Mutational analysis of a minibinder against a Nitrospira phasin domain-containing protein

The target is a phasin domain-containing protein from Nitrospira, and the sequence used may represent a single domain of it. The site comprises two stretches of the chain, each partly helix and partly loop. The binder is a helical minibinder of 92 residues.

Target sequence: MAETGLSAATMIDQQVKELDAIATRTIQDFNTTLGTERMGQWKIRTVALLQQHAGQSAADELARKTPGMAFTNDLIEEFTDEVETYRSYLVTLAKRIRAAAPPAAG

Starting binder sequence: SEEERKALEALKKLQALINFIAKSAGMPREEVRRILKENQDAVSKFIEKYGLKKAIEEMEEFSDKLVKMVDEGKSIEEIIEAIKKKIEEFRQ

Predicted complex (target, then binder):
């Protein structure tokens, strides 16, 4: 359960930063095997954090996200597509949470 | 960086060439994908050990060698063995 919308949006921003760090490291060394493993662990943790702070619906939606690309045998492209799938959802979610936050009391 | 961009380009060219050769050899789709993953993982370990510049040189040299073997009419078996040998060398 989220305490406030701003708290949930801040947590989502942090998770996007962590995903970006995984992606950057993976592209620098081409280790998509390790990158995918790290992203999987990040996804499990992020789903749990969404459940705690943003609600079950958001957690379930992220958990259901899968990469949309067919097999291309371009492993870097496949990894990047998966990153963008999660990143775009979370960025959009944080924006919607902030837009729904009540204005200051008055 | 420019080195990272060049390394990515070299890797994509090598992976495309290996993909073409493995498919031409009649390898099942999953075996082709496994070999591509093994090569990329091996190159990744090579980069960790020896750096991007050396990895670019080795990938470009091996790509040129593979093209030359194809142009010379080497058997598919010889070319596949060269690929497997290079993957092991990258791991070292």
């Amino acid at each position: 359960m989220a305490e406030t919308g701003l708290s949930a949006a801040t947590m989502i921003d942090q998770q996007v930063k962590e995903l970006d760090a995984i992606a950057t490291r993976t592209i620098q060394d081409f280790n998509t095997t390790l990158g995918t493993e790290r992203m999987g662990q990040w996804k499990i943790r992020t789903v749990a954090l969404l459940q705690q702070h943003a609600g079950q619906s958001a957690a379930d939606e992220l958990a259901r996200k899968t990469p949309g690309m067919a097999f291309t045998n371009d492993l870097i492209e496949e990894f990047t597509d998966e990153v963008e799938t999660y990143r775009s959802y979370l960025v959009t979610l944080a924006k919607r949470i902030r837009a729904a936050a009540p204005p200051a009391a008055g | 960086s420019e080195e990272e961009r060049k390394a990515l380009e070299a890797l994509k060219k090598l992976q495309a060439l290996i993909n073409f050769i493995a498919k031409s050899a009649g390898m099942p789709r999953e075996e082709v994908r496994r070999i591509l993953k093994e090569n990329q993982d091996a190159v990744s370990k090579f980069i960790e050990k020896y750096g991007l510049k050396k990895a670019i040189e080795e990938m470009e040299e091996f790509s040129d060698k593979l093209v030359k073997m194809v142009d010379e009419g080497k058997s598919i078996e010889e070319i596949i063995e060269a690929i497997k040998k290079k993957i092991e060398e990258f791991r070292q």

The first stretch of the site runs from target Thr24 to Thr33 and includes the loop residue Phe30; the second runs from Phe71 to Glu78. All structures and binding outcomes here are computer predictions, not measurements. Each trial mutates the running best, initially the starting binder.

Trial 1 changes leucine 8 to phenylalanine in helix 1 and is predicted to be damaging. Binder Leu8 rests against target Phe30 and Ile76, whereas the variant cannot be placed reliably on the target. The larger, rigid ring may fit poorly between these hydrophobic residues. Leucine is retained.

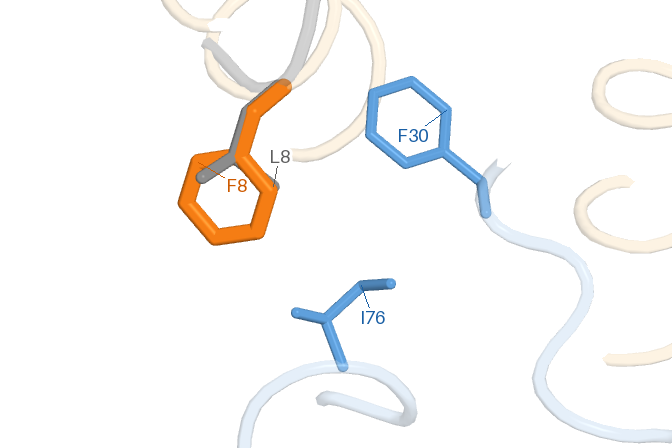
Leucine 8 to phenylalanine is overlaid on the earlier pose beside target Phe30 and Ile76, with the old side chain gray, the new one orange and target residues blue. Here and below, any dashes link polar atoms that lie close in one sampled model; the description keeps to bonds found in a majority of the models.

Trial 2, lysine 12 to asparagine in helix 1, leaves predicted binding essentially unchanged. The salt bridge to target Asp74 disappears, the shorter, neutral asparagine finds no lasting partner, and the binder sits differently. The charge pair therefore appears dispensable, but the mutation is not adopted.

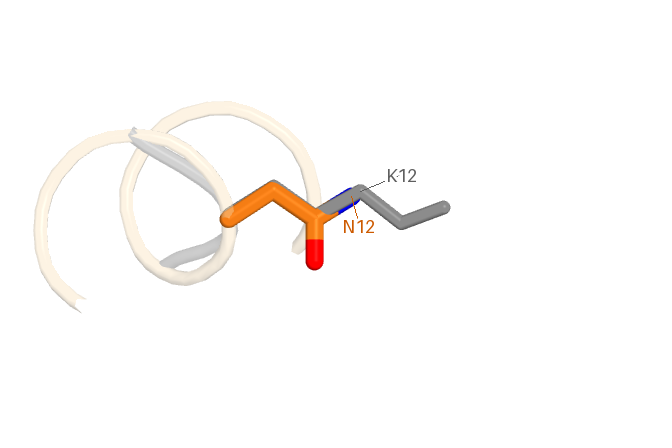
Lysine 12 to asparagine is shown with the earlier binder overlaid on the variant's pose.

Trial 3 combines arginine 29 to lysine in helix 2 with leucine 52 to arginine in helix 3, and the design ranks higher. Binder position 29 gives up its packing against target Phe71. At position 52, where leucine only grazes target Gln28, arginine donates a hydrogen bond to that residue's backbone. This bond plausibly explains the gain, although neither mutation is tested alone. Both are carried forward.

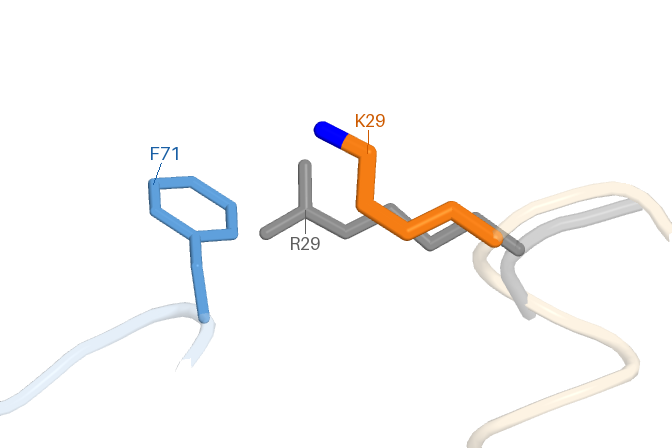
Arginine 29 to lysine is shown with target Phe71.

Trial 4 changes lysine 37 to tyrosine and glutamine 40 to tryptophan, both in helix 2, and the modelled interface deteriorates sharply. Binder Lys37 hydrogen-bonds to target Thr33 and lies against Leu75. Binder Gln40 spans both stretches of the target, hydrogen-bonding to Thr32 and the Phe30 backbone while contacting Leu75 and Ile76. Neither aromatic replacement keeps a stable contact, and the pose changes. Bulky rings probably cannot reproduce this polar network, and the pair is discarded.

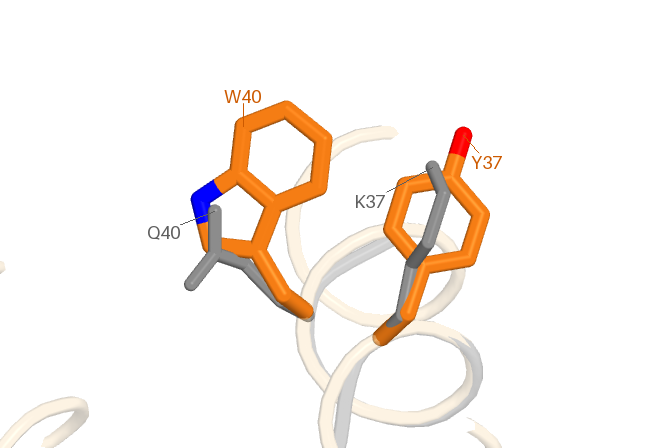
Glutamine 40 to tryptophan and lysine 37 to tyrosine are shown with the earlier binder overlaid on the variant's pose.

Trial 5, glutamine 40 to glycine with isoleucine 47 to valine in helix 2, ranks far lower. The binder repositions, losing both the glutamine's network and the contact between position 47 and target Phe30. Glycine removes the side chain and tends to weaken helices, making it the likelier cause, though the effects are not separated. Neither mutation is kept.

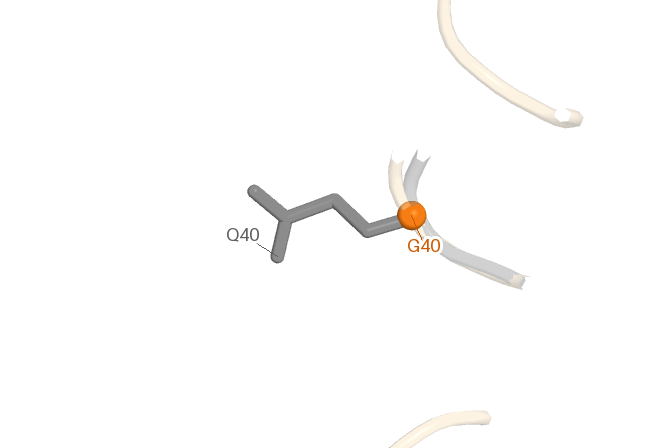
Glutamine 40 to glycine is shown with the earlier binder superposed on the variant's pose.

Trial 6 changes lysine 23 to glutamine in helix 1 and is predicted to be harmless, with no clear gain. Either side chain only brushes target Asn73, consistent with a peripheral position where charge matters little. Binder Asn19 gains packing against that same residue, but the running best stays as it is.

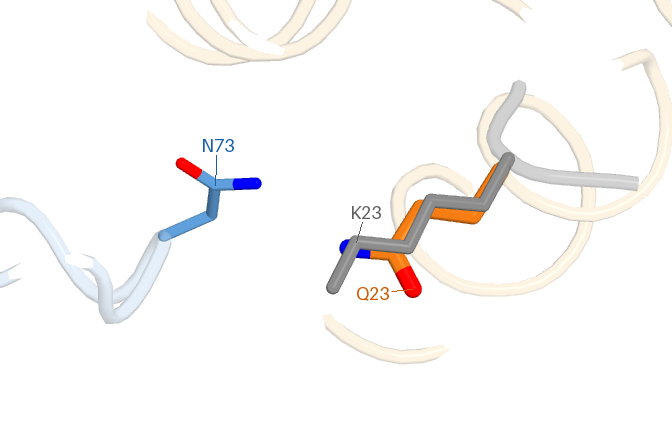
Lysine 23 to glutamine is shown with target Asn73.

Trial 7 pairs glutamate 4 to glutamine in helix 1 with serine 44 to proline in helix 2, and predicted binding is greatly reduced. Binder Glu4 scarcely reaches target Gln28, whereas binder Ser44 hydrogen-bonds to the backbone of target Asp29 and contacts Phe30. The variant has no dependable pose and is dropped. Proline, which lacks the hydroxyl and distorts helices, is the more plausible cause.

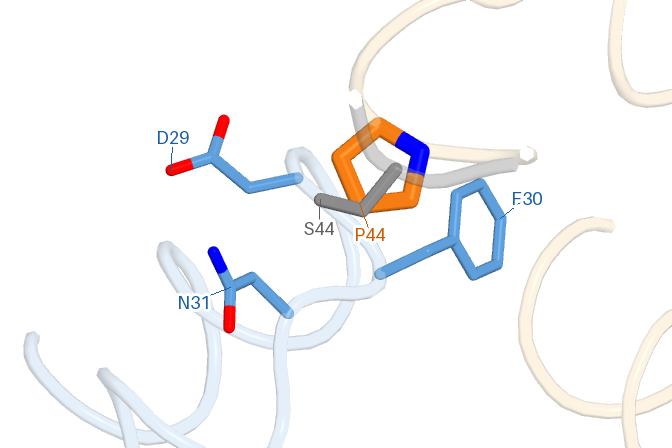
Serine 44 to proline is shown with target Asp29, Phe30 and Asn31.

Trial 8 changes serine 44 to leucine alone and is predicted to be severely damaging. Again no reliable complex emerges. Leucine suits helices but cannot hydrogen-bond through its side chain to target Asp29, suggesting that this position needs a small, polar residue. Serine stays.

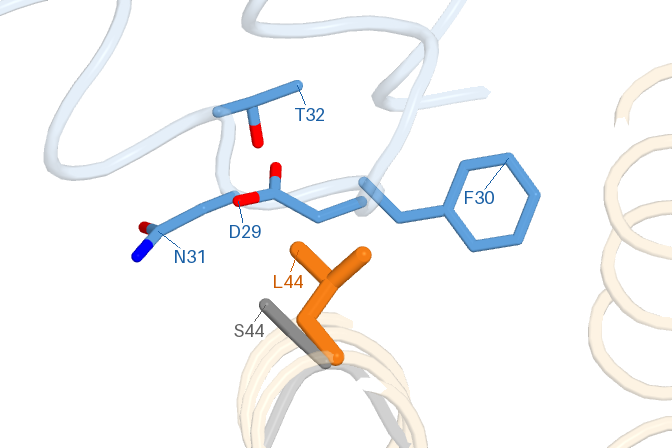
Serine 44 to leucine is overlaid on the earlier pose beside target Asp29, Phe30, Asn31 and Thr32.

Trial 9, leucine 36 to asparagine in helix 2, ranks lower. Asparagine preserves the packing against target Asn73 and adds a hydrogen bond to its backbone, while binder Asn19 trades its own hydrogen bond to Asn73 for packing. Binder Arg33 and Val43 gain contacts with target Leu75 and Phe30, respectively. These gains do not explain the decline, which may reflect the cost of burying a polar amide. Leucine is retained.

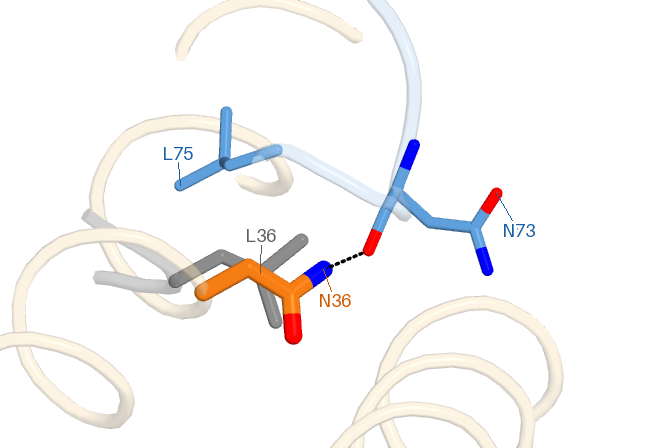
Leucine 36 to asparagine is shown with target Asn73 and Leu75.

Trial 10 changes arginine 33 to proline and glutamine 40 to glutamate in helix 2, and is predicted to be very harmful. Binder Arg33 forms a salt bridge with target Glu78 in the running best, but the variant cannot be positioned with confidence. Proline removes that charge and may bend the helix, while glutamate lacks glutamine's hydrogen-bond donor. Either could be responsible, and both are rejected.

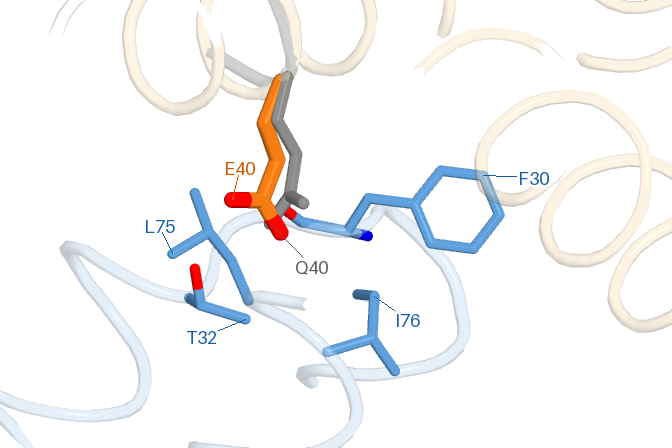
Glutamine 40 to glutamate is overlaid on the earlier pose beside target Phe30, Thr32, Leu75 and Ile76.

Trial 11 changes isoleucine 47 to alanine in helix 2, and the modelled interface improves. Alanine still touches target Phe30, while the contacts of helix 1 rearrange. Binder Leu8 moves from target Phe30 and Ile76 to Ile27, binder Gln15 gains a hydrogen bond and packing with target Asp74, and binder Lys12 loses its salt bridge. The small, helix-favoring residue may let the binder settle better around the ring. The valine of trial 5 is no fair comparison, since Gln40 changes there too. Ala47 joins the running best.

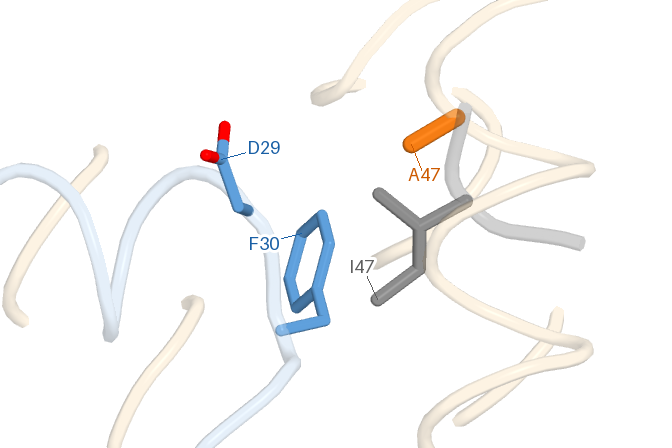
Isoleucine 47 to alanine is shown with target Asp29 and Phe30.

Trial 12, leucine 11 to valine with lysine 23 to arginine in helix 1, ranks far lower. Valine still contacts target Phe30 and Ile76, and position 23 loses its marginal touch on target Asn73. Binder Gln15 loses packing against target Ile76, and binder Gln40 shifts its packing from target Asn31 to Leu75. The shorter, beta-branched valine may fill the space poorly, but these modest changes do not fully explain so large a drop. The pair is discarded.

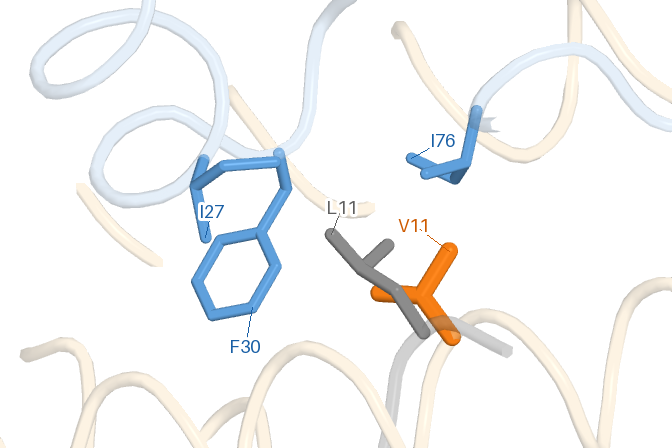
Leucine 11 to valine is shown with target Ile27, Phe30 and Ile76.

Trial 13 combines leucine 8 to alanine with glutamine 15 to phenylalanine in helix 1, and predicted binding is strongly reduced. Binder Leu8 contacts target Ile27, while binder Gln15 hydrogen-bonds to target Asp74 and the Leu75 backbone and lies against Asp74 and Ile76. The variant yields no trustworthy pose, perhaps because alanine offers less packing and phenylalanine cannot form those bonds. Neither is kept.

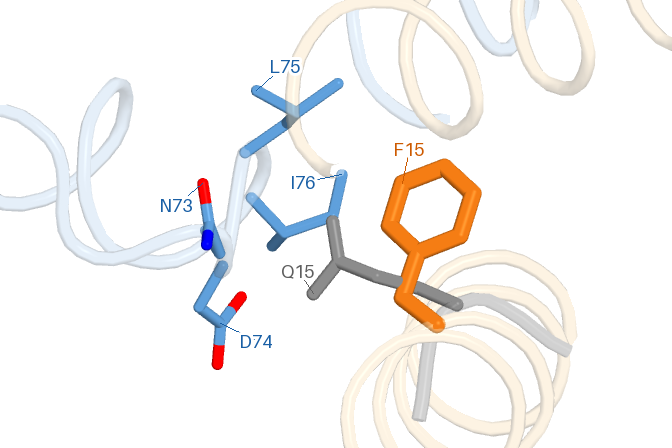
Glutamine 15 to phenylalanine is shown with target Asn73, Asp74, Leu75 and Ile76.

Trial 14 changes arginine 33 to proline alone, and the design ranks far lower. Its placement is again uncertain, probably through helix distortion, loss of the salt bridge to target Glu78, or both. Proline is thus sufficient to account for trial 10, leaving the effect of glutamate at binder position 40 unresolved. Arginine stays.

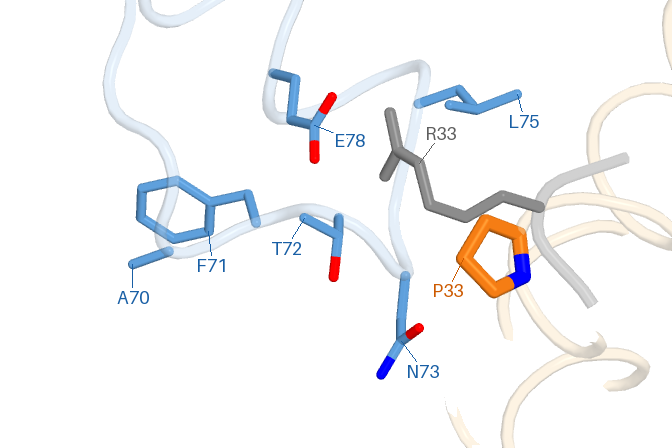
Arginine 33 to proline is shown with target Ala70, Phe71, Thr72, Asn73, Leu75 and Glu78.

Trial 15, valine 32 to tyrosine in helix 2, is predicted to be harmful. Tyrosine keeps the packing against target Asn73 and adds a hydrogen bond to it, and binder Glu4 gains contact with target Thr24. However, target Asn73 loses its hydrogen bond with binder Asn19 and its packing with binder Leu36. The large ring seems to displace existing partners, and valine is retained.

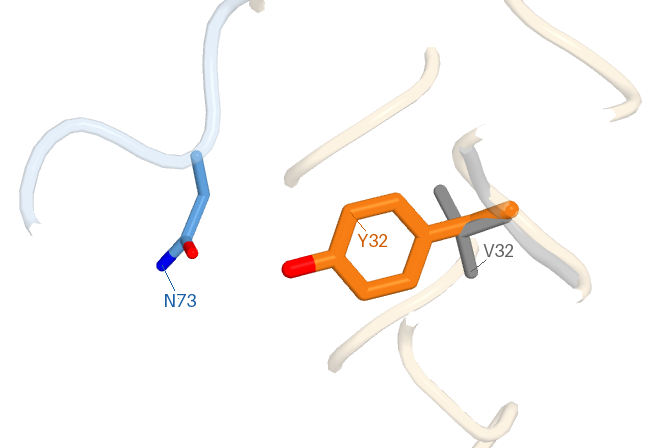
Valine 32 to tyrosine is shown with target Asn73.

Trial 16 pairs leucine 11 to methionine in helix 1 with phenylalanine 62 to asparagine in helix 3, and predicted binding is improved. Methionine contacts target Phe30 and Ile76 as leucine does, and position 62 has no persistent target contact in either form. A longer, flexible side chain may fit the hydrophobic patch better, but the contacts do not reveal which mutation helps. Both are carried forward.

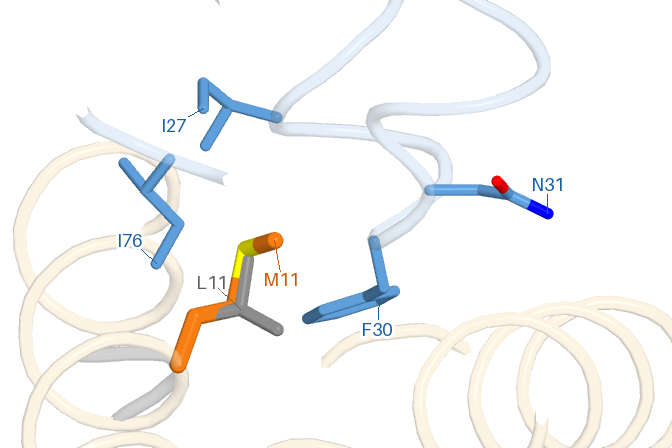
Leucine 11 to methionine is shown with target Ile27, Phe30, Asn31 and Ile76.

Trial 17 changes lysine 29 to leucine in helix 2 and is predicted to be advantageous. Lysine only skims target Phe71 and Asn73, whereas leucine sits against Thr72 and Asn73. Binder Arg33 also gains packing with target Thr72. A compact nonpolar side chain appears to suit this loop better than a mobile, charged one. Leu29 enters the running best.

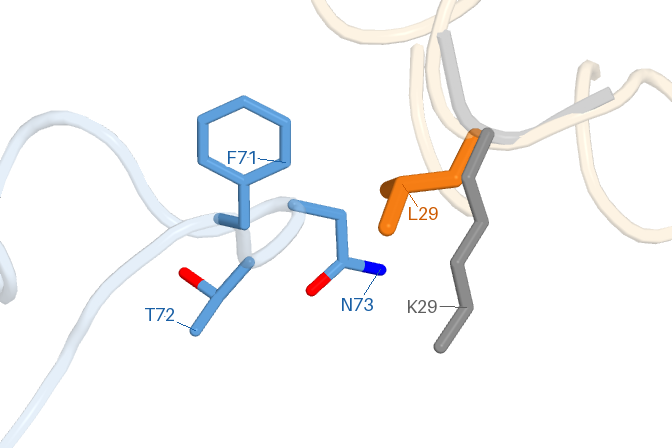
Lysine 29 to leucine is shown with target Phe71, Thr72 and Asn73.

Trial 18 combines alanine 7 to serine in helix 1 with glutamine 40 to tyrosine in helix 2, and the modelled interface deteriorates severely. Binder Ala7 touches target Phe30, while binder Gln40 now contacts target Asn31 and Thr32 and hydrogen-bonds to the latter's side chain and backbone. The pose shifts, and neither replacement holds a contact. Loss of the amide, added polarity beside the Phe30 ring, or both may be responsible. The pair is rejected.

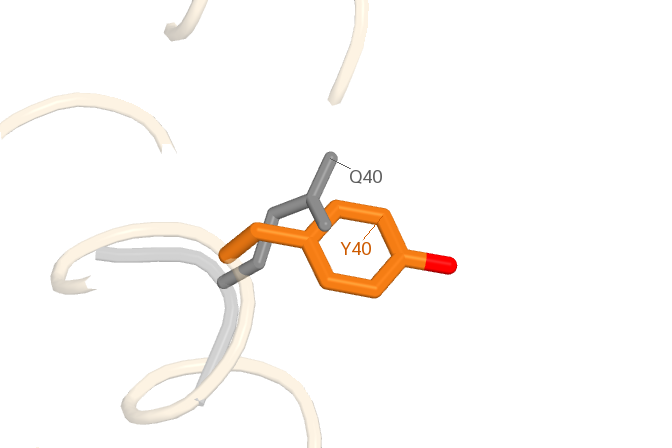
Glutamine 40 to tyrosine is shown with the earlier binder overlaid on the variant's pose.

The best design overall comes from trial 17 and differs from the start by Met11, Leu29, Ala47, Arg52 and Asn62. It ranks far higher than the starting binder, and its interface is predicted with confidence.

Final binder sequence: SEEERKALEAMKKLQALINFIAKSAGMPLEEVRRILKENQDAVSKFAEKYGRKKAIEEMEENSDKLVKMVDEGKSIEEIIEAIKKKIEEFRQ

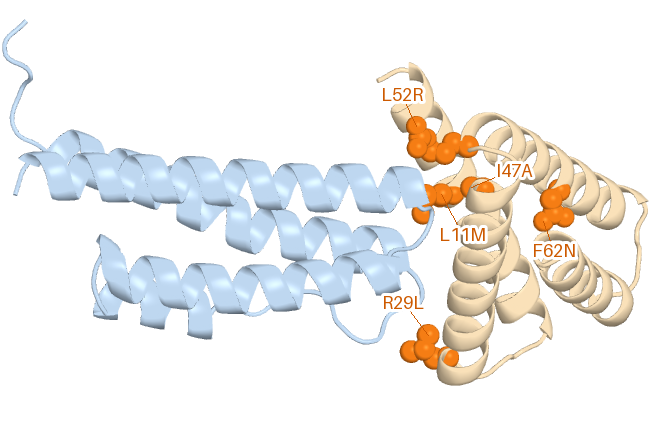
The final complex is shown with the target pale blue, the binder pale orange and the side chains that differ from the start as orange spheres.

The predictions favor a binder that surrounds target Phe30 with closely fitted nonpolar surface, supplied here by binder Ala7, Met11, Val43, Ala47, Ala55, Ile56 and Met59, together with Arg52. Alanine is preferred to isoleucine at position 47, and leucine to phenylalanine at position 8. Methionine 11 and arginine 52 also appear suitable, although each arrives with a second mutation.

Around this patch, the predictions favor specific polar side chains: a small serine at binder position 44 for the target Asp29 backbone, glutamine at 40 for target Thr32, glutamine at 15 for target Asp74 and Leu75, and arginine at 33 for target Glu78. The evidence for both glutamines comes only from paired mutations. Beside target Asn73, the favored arrangement has aliphatic residues at binder positions 29, 32 and 36 and preserves the hydrogen bond from binder Asn19. The predictions disfavor proline in helix 2, bulky replacements for the polar anchors, and new hydrogen bonds that come at the expense of existing contacts.